# Design Review: A Helical Minibinder Against a Crp-Type Helix-Turn-Helix Domain

The surface the binder covers is a run of leucine-rich helix edged with arginines and lysines, next to a short loop of glycine and threonines. It belongs to the HTH crp-type domain-containing protein from Paenibacillus. The binder is a 78-residue minibinder that lays two helices, its second and third, along this surface. All structures and binding outcomes here are computed, not measured.

Target sequence: MQNHRFNNELLRHLSYKLLTCTTASRINLLASVEERLASYLLTTQLQNEFGKEIHTPHIPEIASLIGTTARHVNRVIQKLSDDNILRKEQKKITVLDWERLDELSNGLRYE

Starting binder, the first baseline: SLYEILESFYEESSSSVELVAKIEELVEDFQDGFYDAMDSPISLSEKERLIDIREDFLLSVVAFLDEVRRRLDEAANN

Structure prediction before any mutation:
Amino acid sequence: MQNHRFNNELLRHLSYKLLTCTTASRINLLASVEERLASYLLTTQLQNEFGKEIHTPHIPEIASLIGTTARHVNRVIQKLSDDNILRKEQKKITVLDWERLDELSNGLRYE
Amino acid sequence: SLYEILESFYEESSSSVELVAKIEELVEDFQDGFYDAMDSPISLSEKERLIDIREDFLLSVVAFLDEVRRRLDEAANN
């Protein structure tokens, strides 16, 4: 009986999580992960006048906020690092070229 | 088909924890592929079609989860 209630709650939680995924706006989904990550970094760093760094332990949280997977975020970060737009270190990400990052955002802003 | 895959997961699983883990992996794999496709140079019309496909996929998984919960409720009442 307690196992049934526990099992039912696990399934309900997953169902709720998936339903929440379906309510994402189409505008957010039409933007590429590259555009969304660029916009997130711009928004976060502009609001934090002292920070040009993002701590890498937060990658799963970033992925959740912009509606993608951690694997995809890491791939985009690597691509941008290879292009010298940002630098990835063990614990942080440093933006090297804000103008190019802004171009990648394609005008998308997280309000 | 998606239903056959999900039903196989249900039959293979000895617990809801195990079933949830399999479904979460399937959904993560689907969504990773979806975002890869959305990042490709395809038309807006094709992107909108992919979004519809994603919605249908997620809702189908939700419907299956609701069916499994119904089966568990029936089993508990017997």

In the starting model, the binder's Val17, Val20, Ile23, Val62 and Leu65 meet a greasy stripe formed by the target's Leu10, Leu14, Leu18 and Leu19. Along helix 2, the binder's Glu28, Asp29 and Asp32 face the target's Arg71 and Arg75. On helix 3, Ile51 and Asp52 reach the target's Arg26.

## Step 1: Aspartate 73 to glutamate

As a result of aspartate 73 to glutamate, predicted affinity toward the target is neither gained nor lost, and the baseline stays. Residue 73 sits near the end of binder helix 3. Asp73 hydrogen-bonds to the target's His4 and Asn8; the longer Glu73 keeps only a light touch on Asn8. The negative charge is retained, and the lost contacts probably contribute little at this edge.

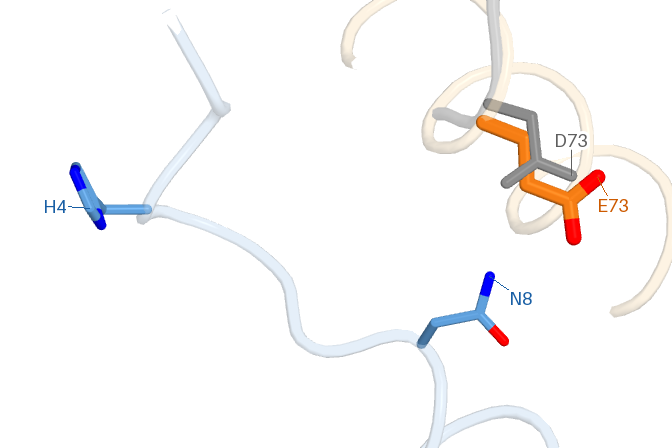
Close-up of aspartate 73 to glutamate, with the old side chain in gray, the new one in orange and the target's His4 and Asn8 in blue. Only one of the repeated predictions is pictured each time, with dashes for its possible hydrogen bonds; the description keeps to bonds found in a majority of the models.

## Step 2: Arginine 54 to glutamine, arginine 69 to proline

Carrying arginine 54 to glutamine and arginine 69 to proline, the binder is predicted to bind worse than the baseline, which is kept. Both positions are on helix 3. Arg54 hydrogen-bonds to the backbone of the target's Cys21 and packs against Leu29, while Arg69 contacts Asn8, Leu11 and Arg12. The model gives no reliable placement for either replacement. Proline tends to disrupt a helix, a likely contributor, but the two mutations are not separated.

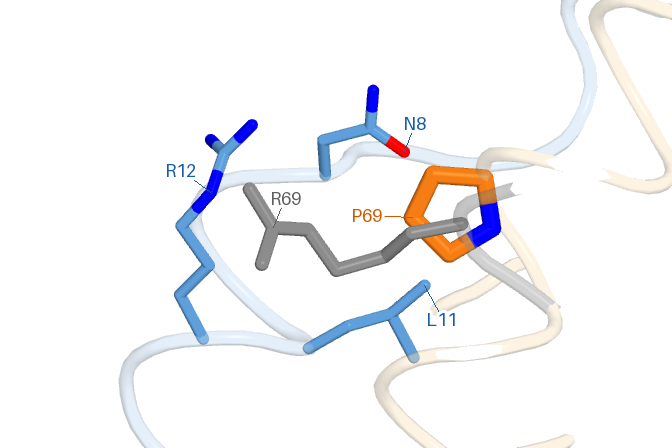
Close-up of arginine 69 to proline, with the target's Asn8, Leu11 and Arg12.

## Step 3: Isoleucine 51 to tyrosine, aspartate 73 to serine

Seemingly, the variant with isoleucine 51 to tyrosine and aspartate 73 to serine has a lower predicted affinity than the baseline, which remains in place. Ile51, on helix 3, packs against the target's Arg26, Leu29 and Leu30. Asp73 bonds to His4 and Asn8. Neither new side chain can be placed with confidence. Tyrosine is bulkier and more polar than isoleucine, which may suit this greasy contact poorly, though serine 73 could share the blame.

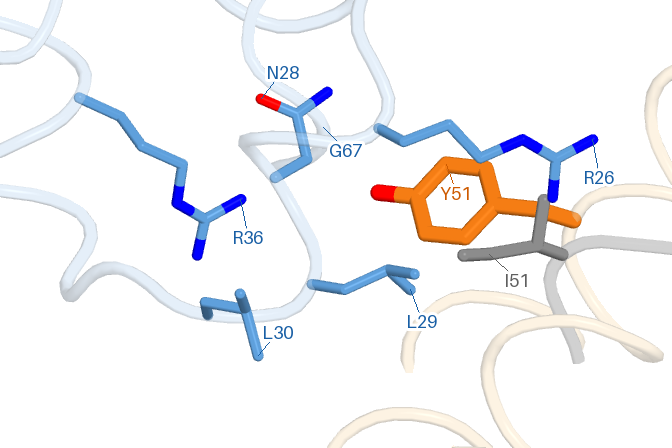
Close-up of isoleucine 51 to tyrosine, with the target's Arg26, Asn28, Leu29, Leu30, Arg36 and Gly67.

## Step 4: Valine 17 to isoleucine, tyrosine 35 to phenylalanine

For valine 17 to isoleucine with tyrosine 35 to phenylalanine, the predicted affinity flag reads flat, so the baseline is unchanged. Both residues are on helix 2. Ile17 keeps Val17's contact with the target's Leu10 and adds Phe6. Phe35 gives up tyrosine's hydrogen bond to the backbone of Gly67, but still packs on Val33, Gly67 and Thr68 and now also meets Leu29 and His72. The added nonpolar contact may offset the lost hydrogen bond.

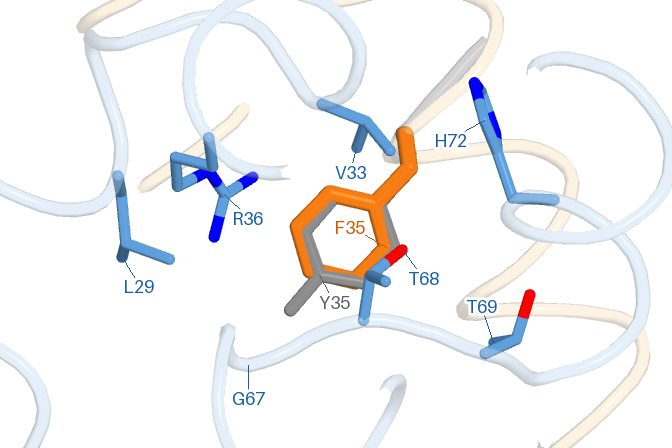
Close-up of tyrosine 35 to phenylalanine, with the target's Leu29, Val33, Arg36, Gly67, Thr68, Thr69 and His72.

## Step 5: Tyrosine 35 to glutamate

As a variant of the baseline, tyrosine 35 to glutamate is predicted to be a stronger binder of the target, and it becomes the new baseline. Tyr35 packs on the target's Val33, Gly67 and Thr68. Glu35 instead contacts Val33 and His72 and forms a salt bridge with Arg36. Some neighboring polar contacts disappear, including binder Asp36's salt bridge with Arg75. The likeliest gain is the new pairing of opposite charges, which phenylalanine could not offer.

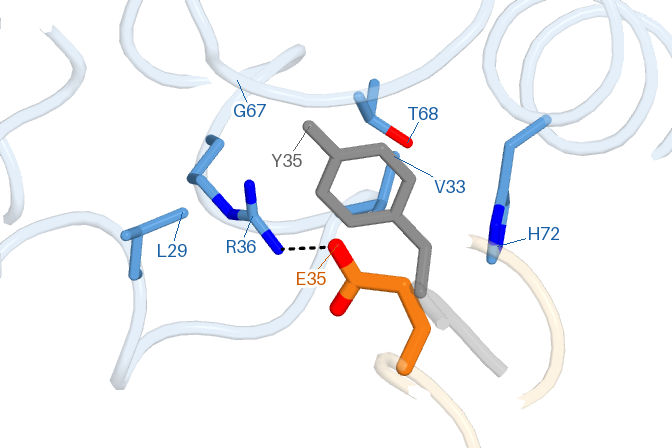
Close-up of tyrosine 35 to glutamate, with the target's Leu29, Val33, Arg36, Gly67, Thr68 and His72.

## Step 6: Valine 27 to histidine, valine 68 to isoleucine

Predicted affinity of the binder for the target following valine 27 to histidine and valine 68 to isoleucine, with the baseline as reference, increases; the pair is carried forward. On helix 2, Val27 touches only the target's Leu18, whereas His27 reaches both Leu18 and Thr69. On helix 3, Ile68 stays against Leu11, as Val68 did. Histidine's larger, polar side chain may suit a site between a leucine and a threonine, but the pair is tested only together.

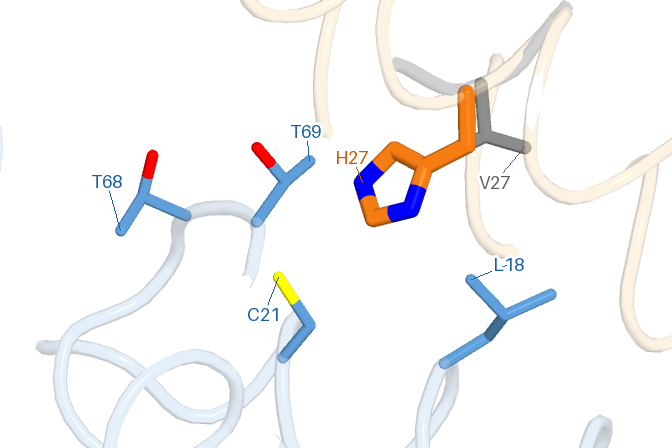
Close-up of valine 27 to histidine, with the target's Leu18, Cys21, Thr68 and Thr69.

## Step 7: Lysine 22 to phenylalanine, histidine 27 to valine

As a result of lysine 22 to phenylalanine and histidine 27 to valine, predicted affinity toward the target is lost, and the baseline stands. Residue 22 has no steady target contact before or after. Val27 keeps Leu18 but loses Thr69, and the binder's nearby Gln31 loses its hydrogen bond to the backbone of Gly67 and its packing on Thr68. The thinner contact with the threonine loop may explain the drop, although an effect from Phe22 cannot be excluded.

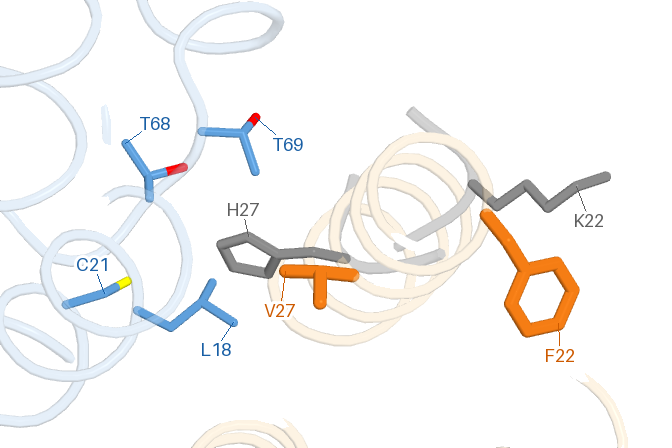
Close-up of histidine 27 to valine and lysine 22 to phenylalanine, with the target's Leu18, Cys21, Thr68 and Thr69.

## Step 8: Glutamate 28 to lysine, alanine 75 to leucine

Carrying glutamate 28 to lysine and alanine 75 to leucine, the binder is predicted to bind far worse than the baseline, which is retained. Glu28, on helix 2, packs on the target's Thr69 and Arg71 and forms a salt bridge with Arg71. Ala75, near the end of helix 3, packs on Asn3. The model finds no dependable position for either new residue. Lysine would put positive charge near Arg71, a plausible cause, but this pair alone cannot assign it.

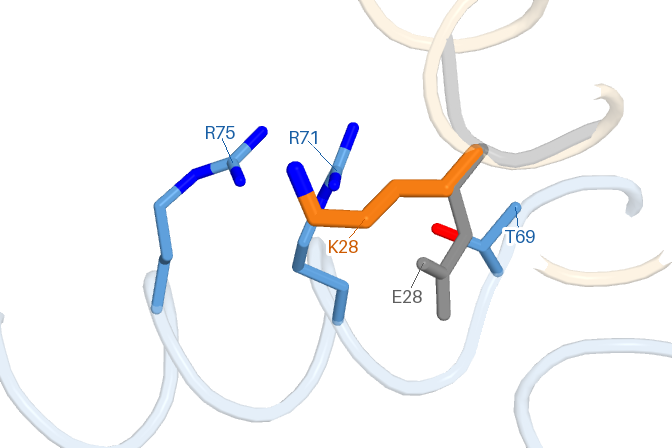
Close-up of glutamate 28 to lysine, with the variant laid onto the earlier design's pose and the target's Thr69, Arg71 and Arg75 drawn.

## Step 9: Serine 16 to alanine

Seemingly, the serine 16 to alanine variant's predicted affinity for the target is about the same as the baseline's, and the baseline is not replaced. Ser16, on helix 2, touches the target's Phe6, Asn7, Leu10 and Leu11, and its side chain hydrogen-bonds to the backbone of Asn7. Ala16 retains only the packing on Asn7. That hydrogen bond therefore seems to add little overall.

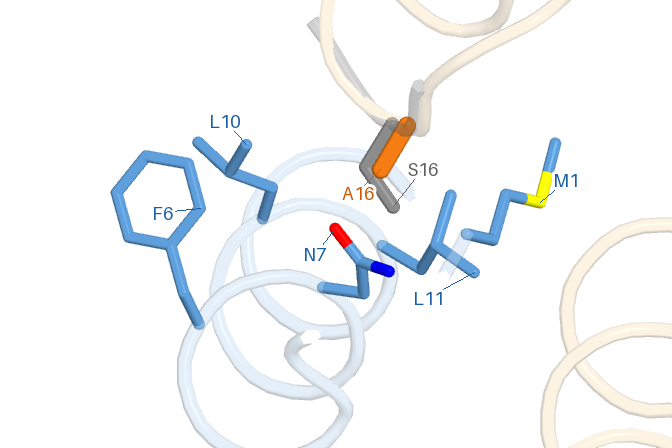
Close-up of serine 16 to alanine, with the target's Met1, Phe6, Asn7, Leu10 and Leu11.

## Step 10: Glutamate 28 to lysine

For glutamate 28 to lysine alone, the predicted affinity flag reads sharply down, and the baseline holds. Glu28's salt bridge with the target's Arg71 is gone, and Lys28 makes no steady contact. Nearby, binder Asp29 also loses its salt bridge with Arg71, and His27 loses Thr69. Repulsion between lysine and arginine is the probable reason. With residue 75 untouched, this mutation is enough for a large predicted loss.

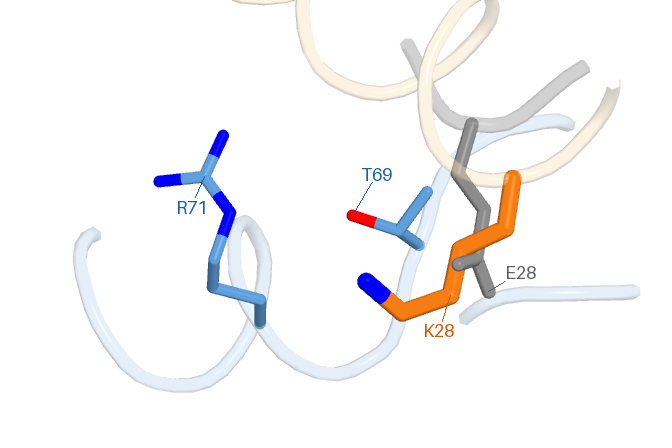
Close-up of glutamate 28 to lysine, with the target's Thr69 and Arg71.

## Step 11: Histidine 27 to valine, leucine 58 to isoleucine

As a variant of the baseline, histidine 27 to valine with leucine 58 to isoleucine is predicted to be a weaker binder of the target, and it is not carried forward. Val27 again keeps Leu18 and loses Thr69. On helix 3, Leu58 packs on the target's Cys21 and Thr22; Ile58 trades Cys21 for Leu18. Binder Leu59 also loses Thr22. Reduced packing may be responsible, but the two mutations' shares are unknown.

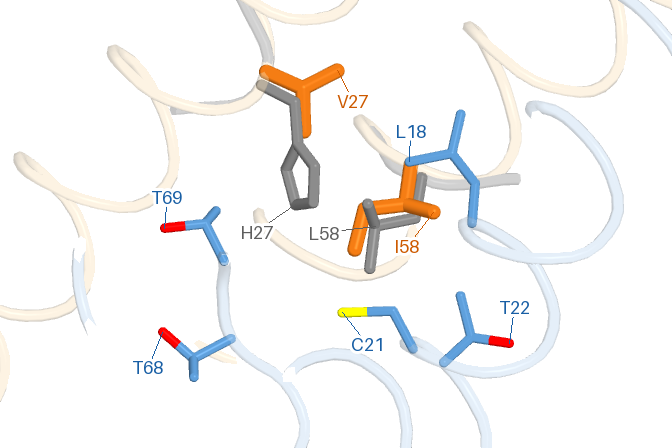
Close-up of leucine 58 to isoleucine and histidine 27 to valine, with the target's Leu18, Cys21, Thr22, Thr68 and Thr69.

## Step 12: Aspartate 32 to asparagine

Predicted affinity of the binder for the target following aspartate 32 to asparagine, with the baseline as reference, decreases, so the baseline is kept. Asp32, on helix 2, forms salt bridges with the target's Arg71 and Arg75. Asn32 is similar in size but uncharged, and only grazes His72. Binder Glu28 and Asp29 lose their salt bridges with Arg71 too. Loss of negative charge opposite two arginines is the likely reason.

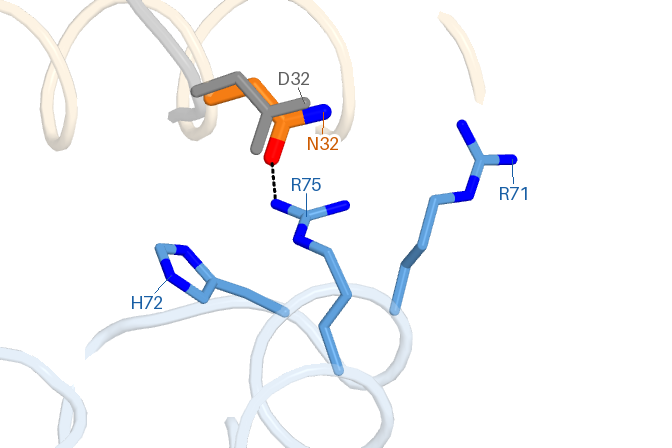
Close-up of aspartate 32 to asparagine, with the target's Arg71, His72 and Arg75.

## Step 13: Glutamine 31 to asparagine, valine 61 to alanine

As a result of glutamine 31 to asparagine and valine 61 to alanine, predicted affinity toward the target is gained, and this variant becomes the baseline. On helix 2, Gln31 hydrogen-bonds to the backbone of Gly67; Asn31 bonds to Thr68 instead, and both pack on Thr68 and Thr69. On helix 3, Ala61 leaves only a faint contact with Leu18, where Val61 packed. The contacts show an exchange rather than a clear net gain, so they do not settle why the pair helps.

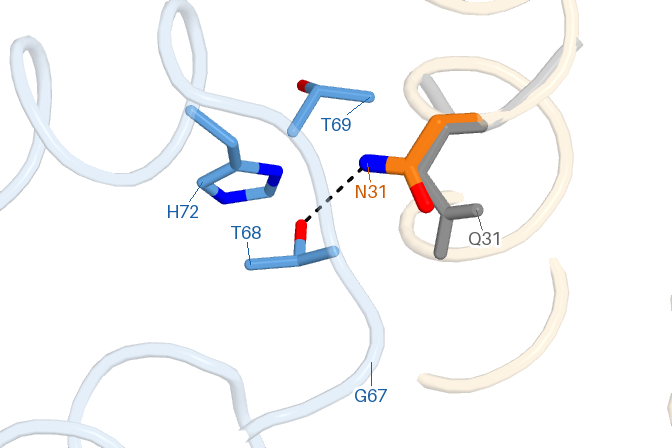
Close-up of glutamine 31 to asparagine, with the target's Gly67, Thr68, Thr69 and His72.

## Step 14: Serine 14 to lysine, histidine 27 to valine

Carrying serine 14 to lysine and histidine 27 to valine, the binder is predicted to bind far worse than the baseline, which stays. Ser14, in a loop, lightly touches the target's Arg5; Lys14 grazes Arg5 and Phe6. Val27 once more loses Thr69. The whole binder shifts, and Glu28 and Asn31 lose contacts with Arg71 and Thr68. Bringing lysine near arginine may contribute, but the mutations are not separated.

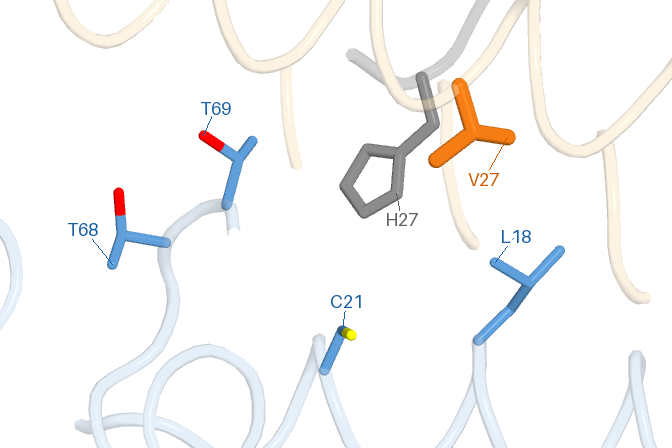
Close-up of histidine 27 to valine, with the target's Leu18, Cys21, Thr68 and Thr69.

## Step 15: Valine 62 to arginine, leucine 72 to isoleucine

Seemingly, the variant with valine 62 to arginine and leucine 72 to isoleucine has a far lower predicted affinity than the baseline, which is unchanged. Both residues are on helix 3. Val62 packs on the target's Leu18 and Leu19, and Leu72 on Asn3 and Phe6. The new side chains have no trustworthy placement. A charged arginine fits poorly among leucines and is the likelier culprit, though isoleucine 72 is not cleared.

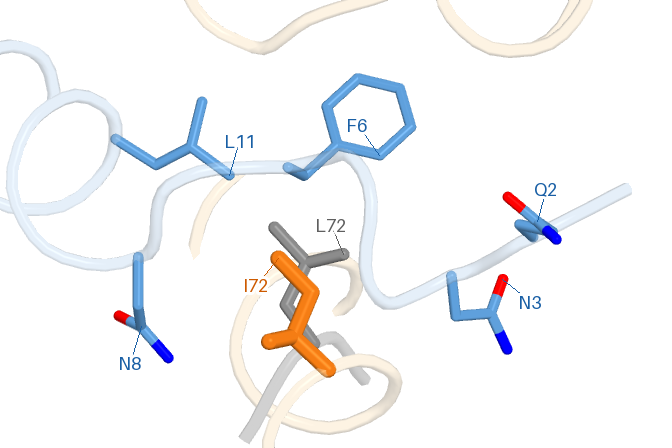
Close-up of leucine 72 to isoleucine, with the target's Gln2, Asn3, Phe6, Asn8 and Leu11.

## Step 16: Lysine 47 to phenylalanine

For lysine 47 to phenylalanine, the predicted affinity flag reads sharply down, and the baseline is kept. Lys47, on helix 3, packs on the target's Leu30. Phe47 has no confidently modelled contacts. An aromatic ring beside leucine might look favorable on polarity alone, so the known contacts do not explain the size of this loss.

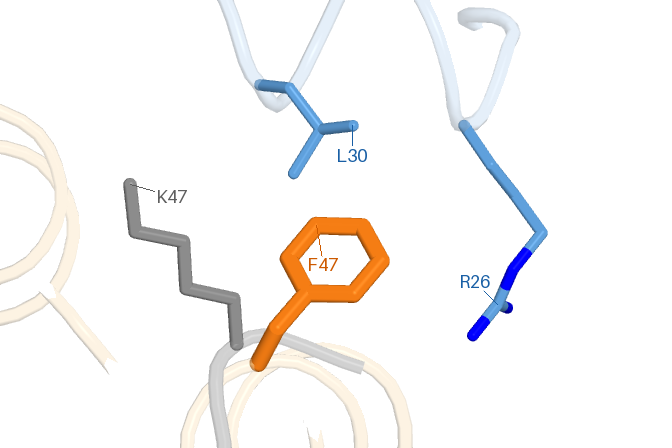
Close-up of lysine 47 to phenylalanine, with the variant laid onto the earlier design's pose and the target's Arg26 and Leu30 drawn.

## The best design

The overall best is the baseline set at step 13. It differs from the start by histidine 27, asparagine 31, glutamate 35, alanine 61 and isoleucine 68, and its predicted affinity is far better than the starting design's.

Final binder: SLYEILESFYEESSSSVELVAKIEELHEDFNDGFEDAMDSPISLSEKERLIDIREDFLLSAVAFLDEIRRRLDEAANN

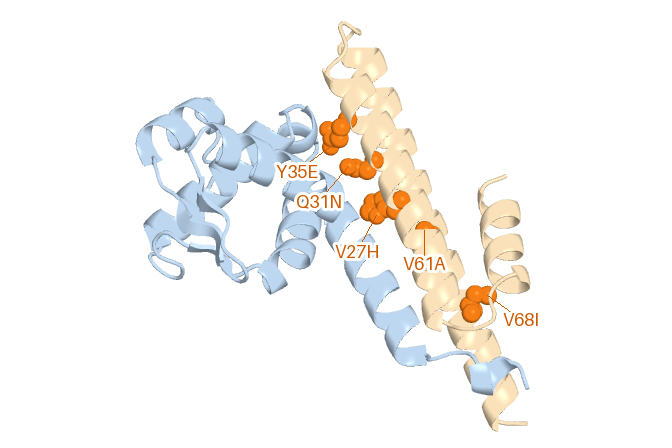
The whole final complex, with the target in pale blue, the binder in pale orange and the side chains that differ from the start as orange spheres.

## What this target wants from a binder

The predictions favor negative charge on the helix 2 face opposite the target's Arg36, Arg71 and Arg75. Glutamate at 28 and aspartate at 32 are the best supported, since changing either alone costs affinity. Glutamate at 35 is favored over tyrosine, while phenylalanine there, tested with isoleucine 17, brings no change.

Beside the threonine loop, histidine 27 looks preferable to valine: each return to valine accompanies a loss, though always with a second mutation. Asparagine 31 is favored only as a partner of alanine 61, and isoleucine 68 only as a partner of histidine 27.

Against the leucine stripe, nonpolar side chains at 17, 20, 23, 62 and 65 form the greasy core. Arginine at 62 is best avoided, with some doubt because leucine 72 changed too. Isoleucine 51 and leucine 58 are sensible to keep, on similarly shared evidence. Lysine 47 should stay, at least in preference to phenylalanine.

Some positions are forgiving: 16 accepts alanine, and 73 accepts glutamate. The clearest thing to avoid is positive charge facing Arg71. Lysine at 14, near Arg5, and proline at 69, within helix 3, also look unwise, though neither was tested alone.